A nanobody against ribosomal protein L7A

The target is large subunit ribosomal protein L7A from Candidatus Fimimonas, or possibly one domain of it.

Target sequence: MDNNTERTVVGKKQILRFTKANELKRIRIATDADADYVRAIVSVAKAHNVPVETEDTMEQIAHRYGIDVPCGAVGFLK

Starting nanobody: QVQLQESGGGLVQAGGSLRLSCAASGSTSGIDYMGWYRQAPGKQREFVAISRSRGTKYAGSVKGRFTISRDNAKNTVYLQMNSLEPEDTAVYYCNVYVKGIVYWGQGTQVTVSA

Here is the predicted structure of the unmutated complex.
């Protein structure tokens, strides 16, 4: 389970960059994120063997991980 | 890496005031925003206030009573909490967004007694 103080990487551009650098241990994608957004992240995550979870909405992710707008995905730093 | 240290929490009677501080240290160049969130027992963490270059934003429940401010030279954010109510009782967390990463402090307890 997540702890409340785990560091997170926010947004597609940053998640892709950190995934390619092998710096993420897992990614959480919002259940209501845009399909093209999801496809882009899942493709790179799979190529780099980074697990992907889909349990929260964009609003739930924003609240849980301290983001000031609805958020389609977060990555968790190793 | 960035480390955050909150301080200023405590026990206060309803109607009272507290000022929270949160100092960021480490790799702090490029801080985008700093903010305050709180979590009451049995509830989800909720937004309180955020300070960014385009201005500040407050949750409706605290607007007019709480004021966020920053000292950029010290990489420190403050939360002045006035007219405190028992419903404000929570662990208050600060966060910072820098270069795509959200960092959190460990939290400081605020308890408002009736």
């Amino acid at each position: 389970m997540d702890n409340n103080t785990e560091r997170t990487v926010v947004g597609k551009k940053q998640i892709l960059r950190f995934t390619k650098a092998n710096e993420l241990k897992r990614i959480r994608i919002a259940t209501d994120a845009d399909a093209d957004y999801v496809r882009a992240i899942v493709s790179v995550a799979k190529a780099h063997n980074v697990p992907v979870e889909t349990e929260d909405t964009m609003e739930q992710i924003a609240h849980r991980y301290g983001i000031d707008v609805p958020c389609g995905a977060v990555g968790f730093l190793k | 890496q960035v480390q955050l240290q909150e301080s200023g929490g405590g026990l206060v009677q309803a109607g009272g005031s507290l000022r929270l501080s949160c100092a960021a240290s480490g790799s702090t160049s490029g801080i985008d925003y700093m903010g305050w969130y709180r979590q009451a027992p049995g509830k989800q963490r909720e937004f309180v206030a955020i300070s960014r270059s385009r201005g500040t934003k407050y949750a409706g429940s605290v607007k007019g009573r709480f004021t966020i401010s920053r000292d950029n030279a010290k990489n420190t954010v403050y939360l002045q909490m006035n007219s405190l109510e028992p419903e404000d009782t929570a662990v208050y967390y600060c966060n910072v967004y820098v270069k795509g990463i959200v960092y959190w402090g460990q939290g400081t307890q605020v308890t408002v007694s009736a």

The site spans the target's loop and strand from Asn4 to Val10, helical Gln14, Arg17 and Phe18, the stretch from His63 to Asp68, and Leu77. Numbering is sequential along each chain, with no antibody scheme. All structures and outcomes here are model predictions, unverified by experiment.

Every change is in the nanobody, and the residues it contacts are the target's. Each candidate is compared with the parent sequence, the best so far, which stays in place unless a replacement is announced.

1. In CDR3, Tyr97 rests against target Val10, and Gly100 makes a backbone hydrogen bond with it. How do p.Tyr97Trp and p.Gly100Leu affect the bound state? Prediction: it is greatly destabilised. No reliable pose emerges, perhaps because two larger side chains crowd Val10.

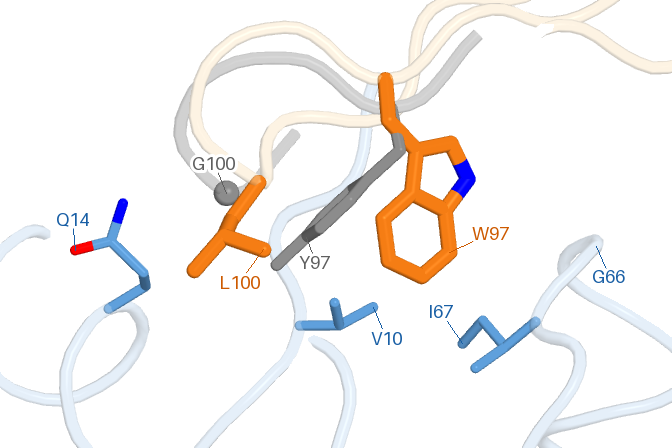
The changes p.Tyr97Trp and p.Gly100Leu near Val10 and Gln14, with old side chains gray, new ones orange and target residues blue. In every panel, a dashed line is a polar contact in that particular model; the discussion ignores those that don't recur across predictions.

2. CDR1's Tyr33 touches target Asp68 and hydrogen-bonds to the Gly66 backbone, Gly100 bonds to Val10, and Ile101 meets Phe18 and Leu77. Do p.Tyr33Arg, p.Gly100Thr and p.Ile101Val raise binding? Prediction: they don't; binding is about flat. Arg33 forms a salt bridge with Asp68, Thr100 touches Gln14 and hydrogen-bonds to Arg17, and Val101 adds Arg7 to its contacts. Lost contacts with Gly66 and Val10 may offset these gains.

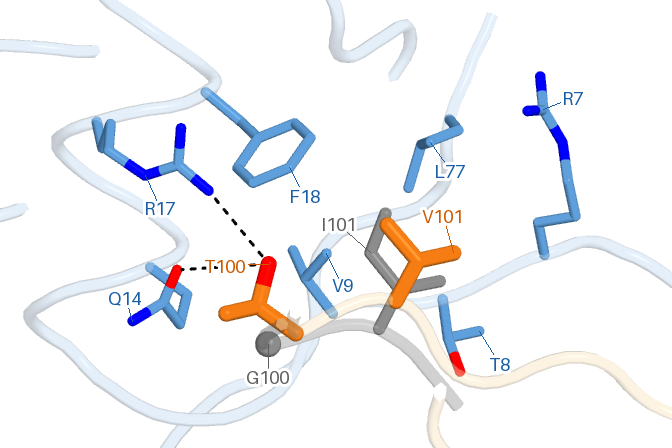
The changes p.Gly100Thr and p.Ile101Val near target Gln14, Arg17, Phe18 and Leu77.

3. Gly100 and Val102 pair backbones with target Val10 and Thr8, flanking the hydrophobic Ile101. With p.Gly100Ser, p.Ile101Met and p.Val102Ala, is binding better, worse or the same? Prediction: far worse. The pose is uncertain. Removing two beta-branched residues, which favor extended backbones, may loosen the pairing.

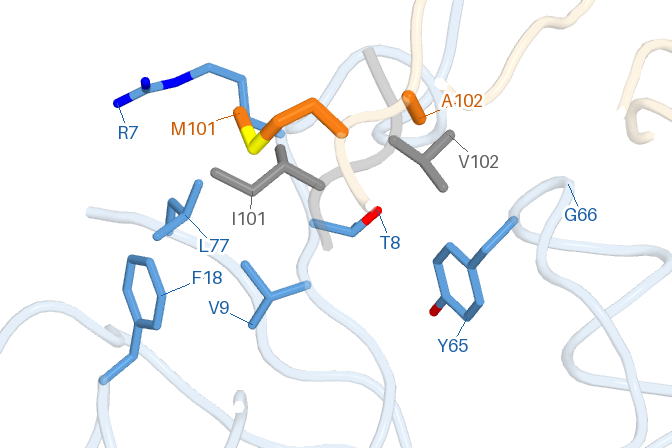
The changes p.Ile101Met and p.Val102Ala near target Thr8, Phe18 and Leu77.

4. Returning to Tyr97 and Gly100, both against target Val10, what do p.Tyr97Arg and p.Gly100Leu do to the bound state? Prediction: it is destabilised. No convincing pose appears. Leu100 is shared with the first candidate and is suspect, though never tested alone.

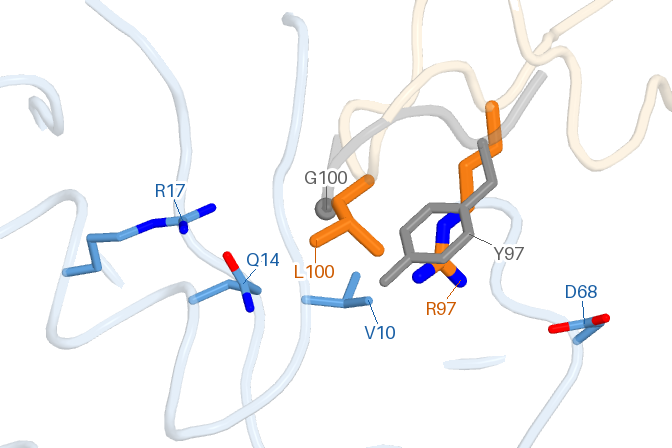
The changes p.Tyr97Arg and p.Gly100Leu near target Val10, Gln14 and Arg17.

5. Lys99's backbone bonds to target Gln14, Ile101 covers Phe18 and Leu77, and Tyr103 lies against Arg7. Can you say whether p.Lys99Tyr, p.Ile101Lys and p.Tyr103Phe raise binding? Prediction: they lower it sharply. The model settles on no pose; a charge at 101 probably suits that hydrophobic patch poorly.

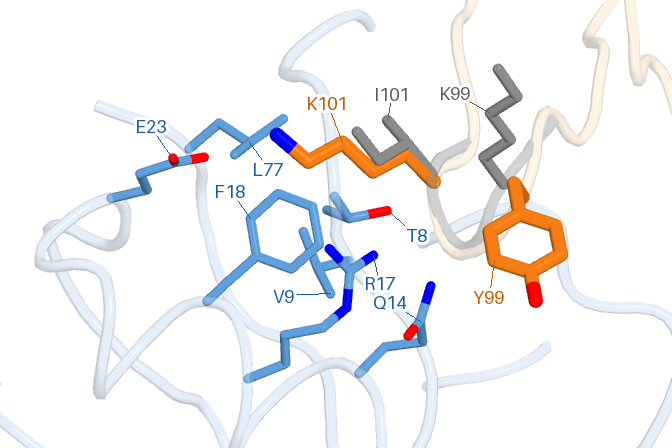
The changes p.Lys99Tyr and p.Ile101Lys, laid onto the parent's pose near target Gln14, Phe18 and Leu77.

6. Tyr33 contacts target Gly66 and Asp68, Ile101 contacts Phe18 and Leu77, and Val102 pairs with Thr8. How does a candidate with p.Tyr33His, p.Ile101Gln and p.Val102Tyr compare? Prediction: far worse. Its placement is unresolved, possibly because 101 turns polar while 102 grows bulky.

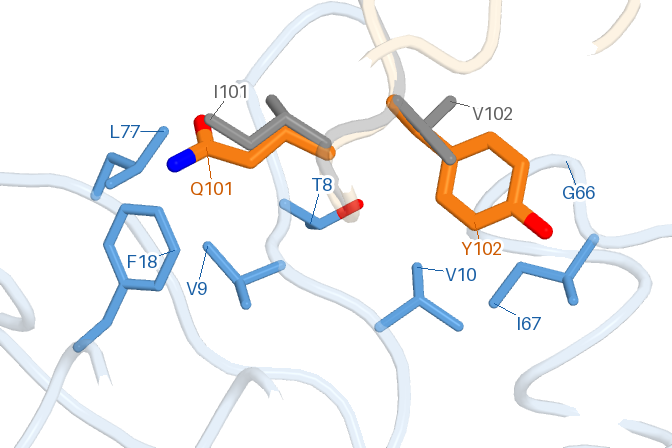
The changes p.Ile101Gln and p.Val102Tyr, laid onto the parent's pose near target Thr8, Phe18 and Leu77.

7. Asn95 hydrogen-bonds to the target's Gly66 backbone, while Tyr97 and Tyr103 touch Val10 and Arg7. How would you characterise the impact of p.Asn95Tyr, p.Tyr97Phe and p.Tyr103Phe? Prediction: the bound state is strongly destabilised. No dependable pose results; a ring at 95 may be too large beside Gly66.

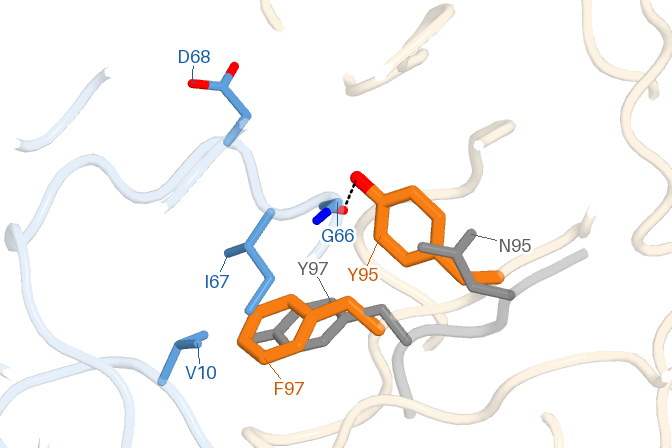
The changes p.Asn95Tyr and p.Tyr97Phe near target Val10 and Gly66.

8. CDR2's Arg52 forms a salt bridge with target Asp68, which Tyr33 also touches, and Tyr103 meets Arg7. Do p.Tyr33Phe, p.Arg52Met and p.Tyr103Phe raise binding? Prediction: no, it falls steeply. The pose is undetermined, and losing the positive partner for Asp68 is a plausible cause.

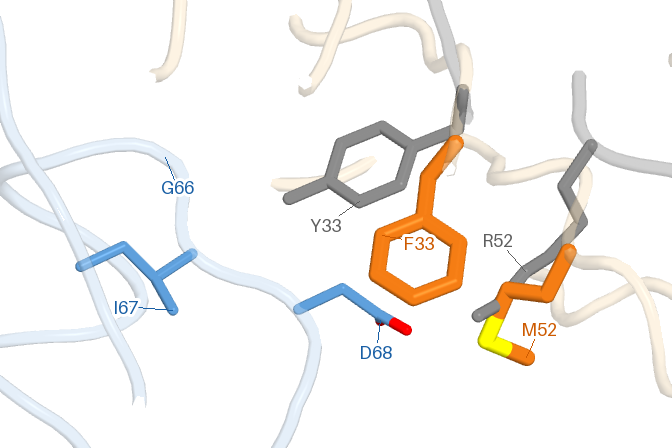
The changes p.Tyr33Phe and p.Arg52Met near target Gly66 and Asp68.

9. Tyr33 bonds to target Gly66, Lys99 bonds to Gln14, and Ile101 sits on Phe18 and Leu77. Is binding better, worse or the same with p.Tyr33Trp, p.Lys99Ser and p.Ile101Leu? Prediction: much worse. No credible pose is found. Leucine is still hydrophobic, so shape may matter at 101, although either companion change could be responsible.

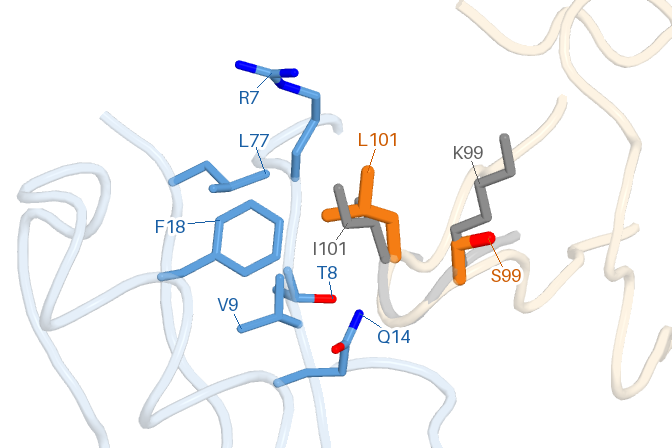
The changes p.Lys99Ser and p.Ile101Leu near target Gln14, Phe18 and Leu77.

10. Tyr97 and Ile101 meet the target's hydrophobic Val10, Phe18 and Leu77. What happens to the bound state with p.Tyr97Met and p.Ile101Glu? Prediction: it is severely destabilised. The model cannot place the nanobody reliably, plausibly because burying a carboxylate is costly.

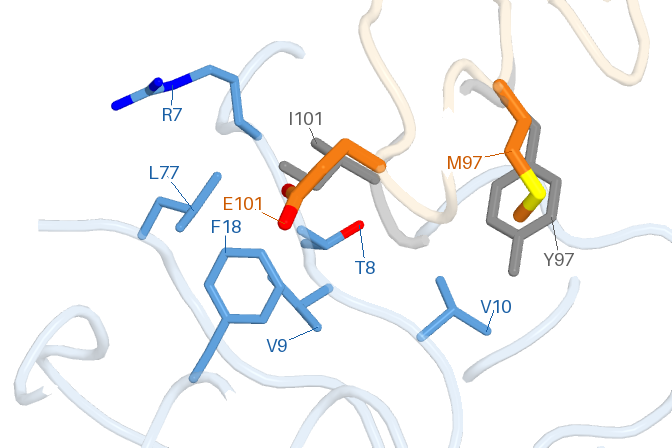
The changes p.Tyr97Met and p.Ile101Glu, laid onto the parent's pose near target Val10, Phe18 and Leu77.

11. Ser29 and Arg54 make no lasting contact, and Gly100 bonds to target Val10. Do p.Ser29Phe, p.Arg54Thr and p.Gly100Val raise binding? Prediction: they do, and this becomes the parent sequence. Val100 trades the backbone bond for packing against Gln14 and Phe18, while Ile101 leaves Phe18. Phe29 and Thr54 still lack steady contacts, so valine's compact hydrophobic surface is the likeliest, though unproven, explanation.

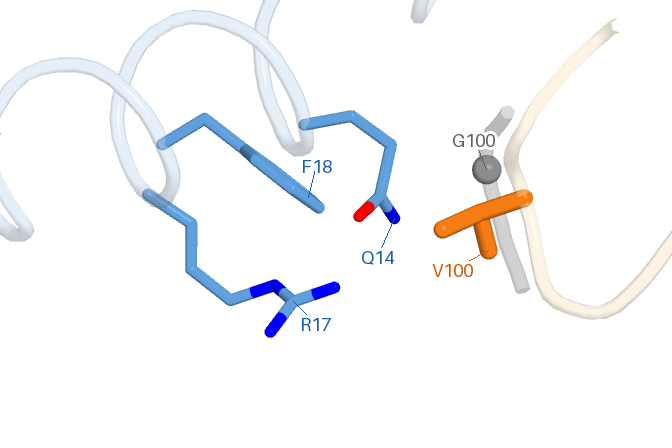
The change p.Gly100Val near target Gln14, Arg17 and Phe18.

12. Ile50 leans on target Asp68, and Asn95 bonds to the Gly66 backbone. Where do p.Ile50Tyr and p.Asn95His leave binding? Prediction: far worse. Tyr50 adds a hydrogen bond to Asp68, but His95 merely touches Gly66, and framework Trp104 loses that contact. The rings may crowd this loop, though the contacts hardly explain so large a drop.

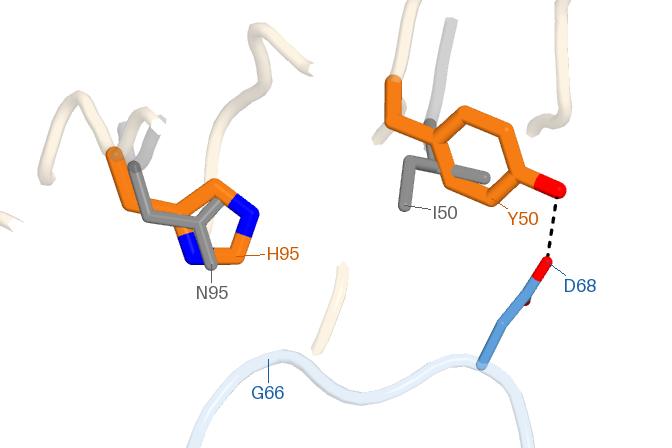
The changes p.Ile50Tyr and p.Asn95His near target Gly66 and Asp68.

13. Tyr33 bonds to target Gly66, Lys99 now has no stable partner, and Val100 covers Gln14 and Phe18. How do p.Tyr33Ser, p.Lys99Gly and p.Val100Gly affect the bound state? Prediction: it is destabilised. Ser33 loses steady contact and the glycines only graze the target, suggesting too little packing and a floppier loop.

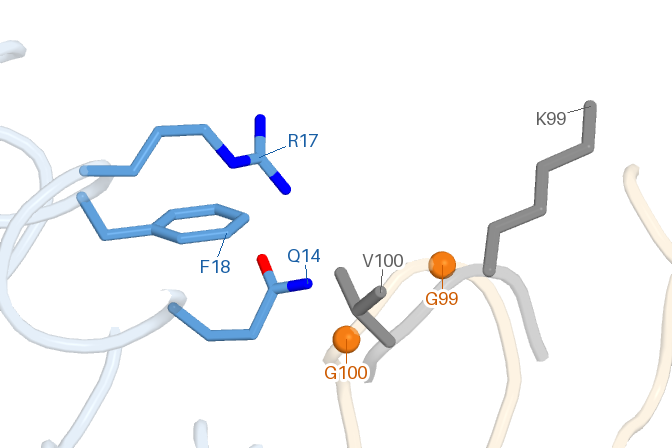
The changes p.Lys99Gly and p.Val100Gly near target Gln14, Arg17 and Phe18.

14. Arg52 pairs with target Asp68, and Val100 nestles against Gln14 and Phe18. Can you say whether p.Arg52Ile and p.Val100Gln raise binding? Prediction: they lower it greatly. No trustworthy pose remains, perhaps because a salt bridge and a hydrophobic contact are removed together.

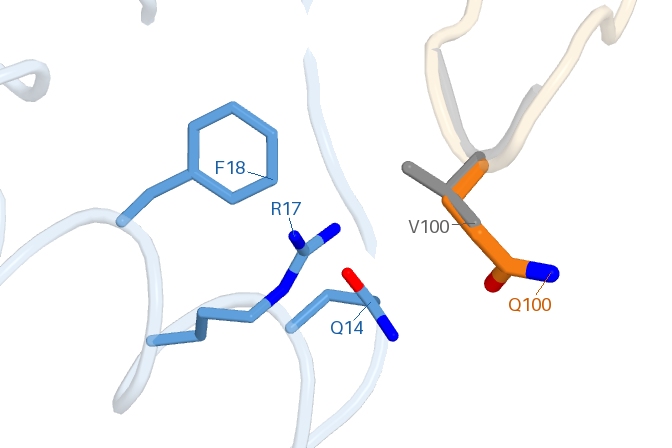
The change p.Val100Gln near target Gln14, Arg17 and Phe18.

15. Val100 contacts target Gln14 and Phe18, and Val102 pairs with Thr8. Is binding better, worse or the same with p.Val100Gly and p.Val102Thr? Prediction: worse. Thr102 keeps the backbone bond, but Gly100 only brushes the target, pointing to the missing valine at 100 as the likely cost.

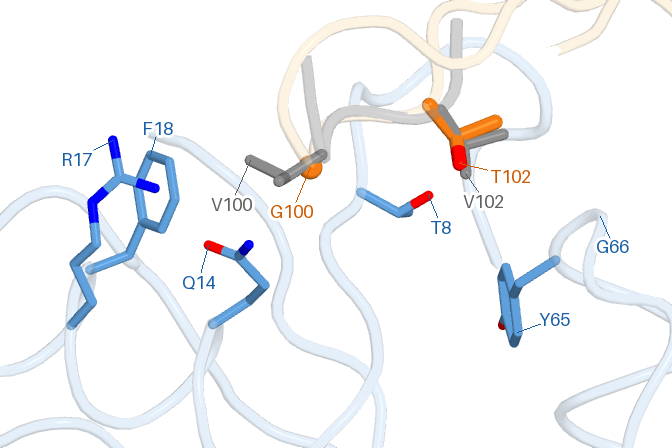
The changes p.Val100Gly and p.Val102Thr near target Thr8, Gln14 and Phe18.

16. Tyr97 now lacks a steady contact, and Tyr103 lies along target Arg7. What do p.Tyr97Lys and p.Tyr103Asn do to the bound state? Prediction: it is stabilised, making this the parent sequence. Lys97 and Asn103 just skim Val10 and Arg7, and Ile101 gains contact with Arg7. These modest contacts do not explain the improvement.

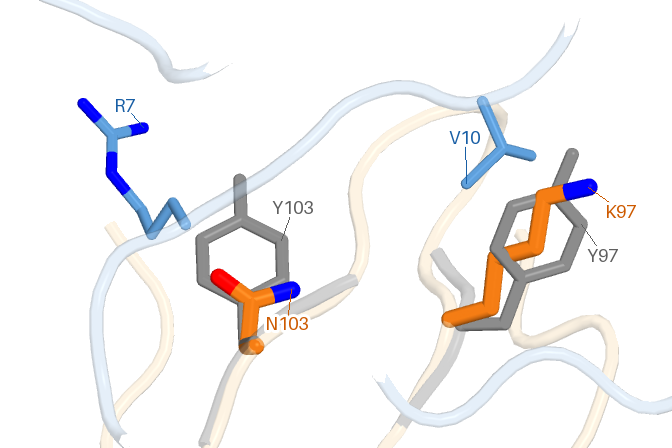
The changes p.Tyr97Lys and p.Tyr103Asn near target Arg7 and Val10.

17. Asp32 and Ser53 have no consistent partners, while Val102 bonds to target Thr8. Do p.Asp32Lys, p.Ser53Arg and p.Val102Thr raise binding? Prediction: they don't; it is essentially level. Neither new positive charge finds a steady partner, and Thr102 preserves the backbone bond, probably because it shares valine's shape.

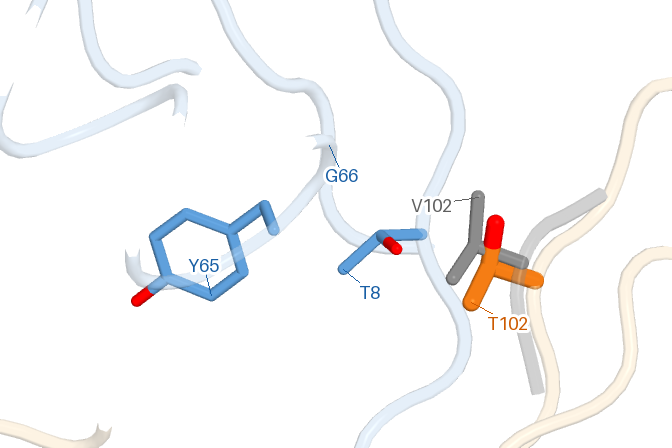
The change p.Val102Thr near target Thr8, Tyr65 and Gly66.

18. Asp32 makes no steady contact, Tyr33 engages target Gly66 and Asp68, and Val102 pairs with Thr8. How do p.Asp32Lys, p.Tyr33Phe and p.Val102Thr compare with the parent sequence? Prediction: better, and all three are kept. Phe33 gives up the Gly66 hydrogen bond but still touches Asp68, Thr102 holds Thr8, and framework Tyr37, Gln44 and Phe47 gain contacts with Arg64 and Ile67. Comparison with the previous candidate suggests that Phe33 lets this face resettle, though the two also differ at 53.

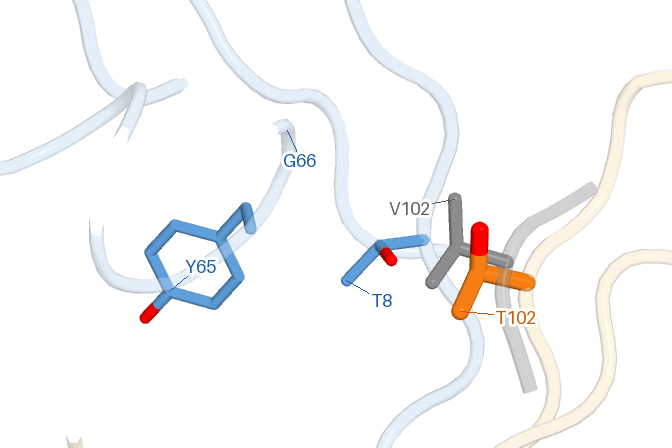
The change p.Val102Thr beside target Thr8, Tyr65 and Gly66.

Candidate 18 is the best overall, with a confidently modelled interface and far better predicted binding than the start. It carries p.Ser29Phe, p.Asp32Lys, p.Tyr33Phe, p.Arg54Thr, p.Tyr97Lys, p.Gly100Val, p.Val102Thr and p.Tyr103Asn.

Final nanobody: QVQLQESGGGLVQAGGSLRLSCAASGSTFGIKFMGWYRQAPGKQREFVAISRSTGTKYAGSVKGRFTISRDNAKNTVYLQMNSLEPEDTAVYYCNVKVKVITNWGQGTQVTVSA

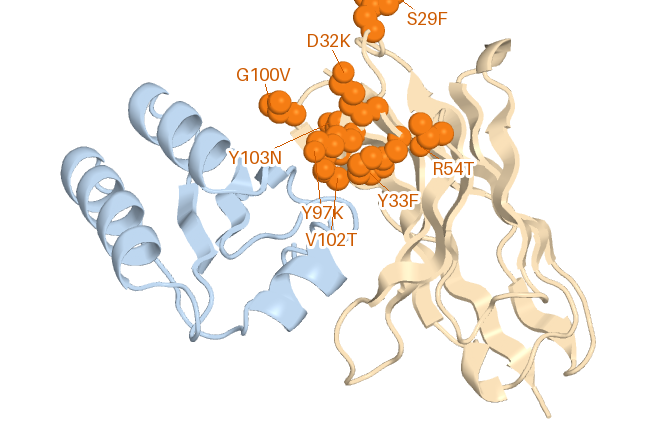
The final complex, with the target pale blue, the nanobody pale orange and side chains that differ from the start as orange spheres.

What does this target want? The predictions favor compact, beta-branched CDR3 residues: valine at 100 against target Gln14 and Phe18, isoleucine or perhaps valine at 101 against Arg7, Phe18 and Leu77, and threonine or valine at 102 pairing with Thr8. They favor Arg52's positive charge and Phe33's ring beside target Asp68, and need no aromatic at 97 or 103. The framework completes the modelled interface: Gln39, Arg45 and Tyr93 bond to target Asn4, Tyr37, Gln44, Glu46 and Phe47 cover His63, Arg64 and Ile67, and Trp104 meets Thr5, Thr8 and Tyr65.

The predictions disfavor glycine or long side chains at 100, charged or polar residues at 101, rings at 95, and neutralising Arg52. Because every candidate combines changes, each of these preferences remains an inference.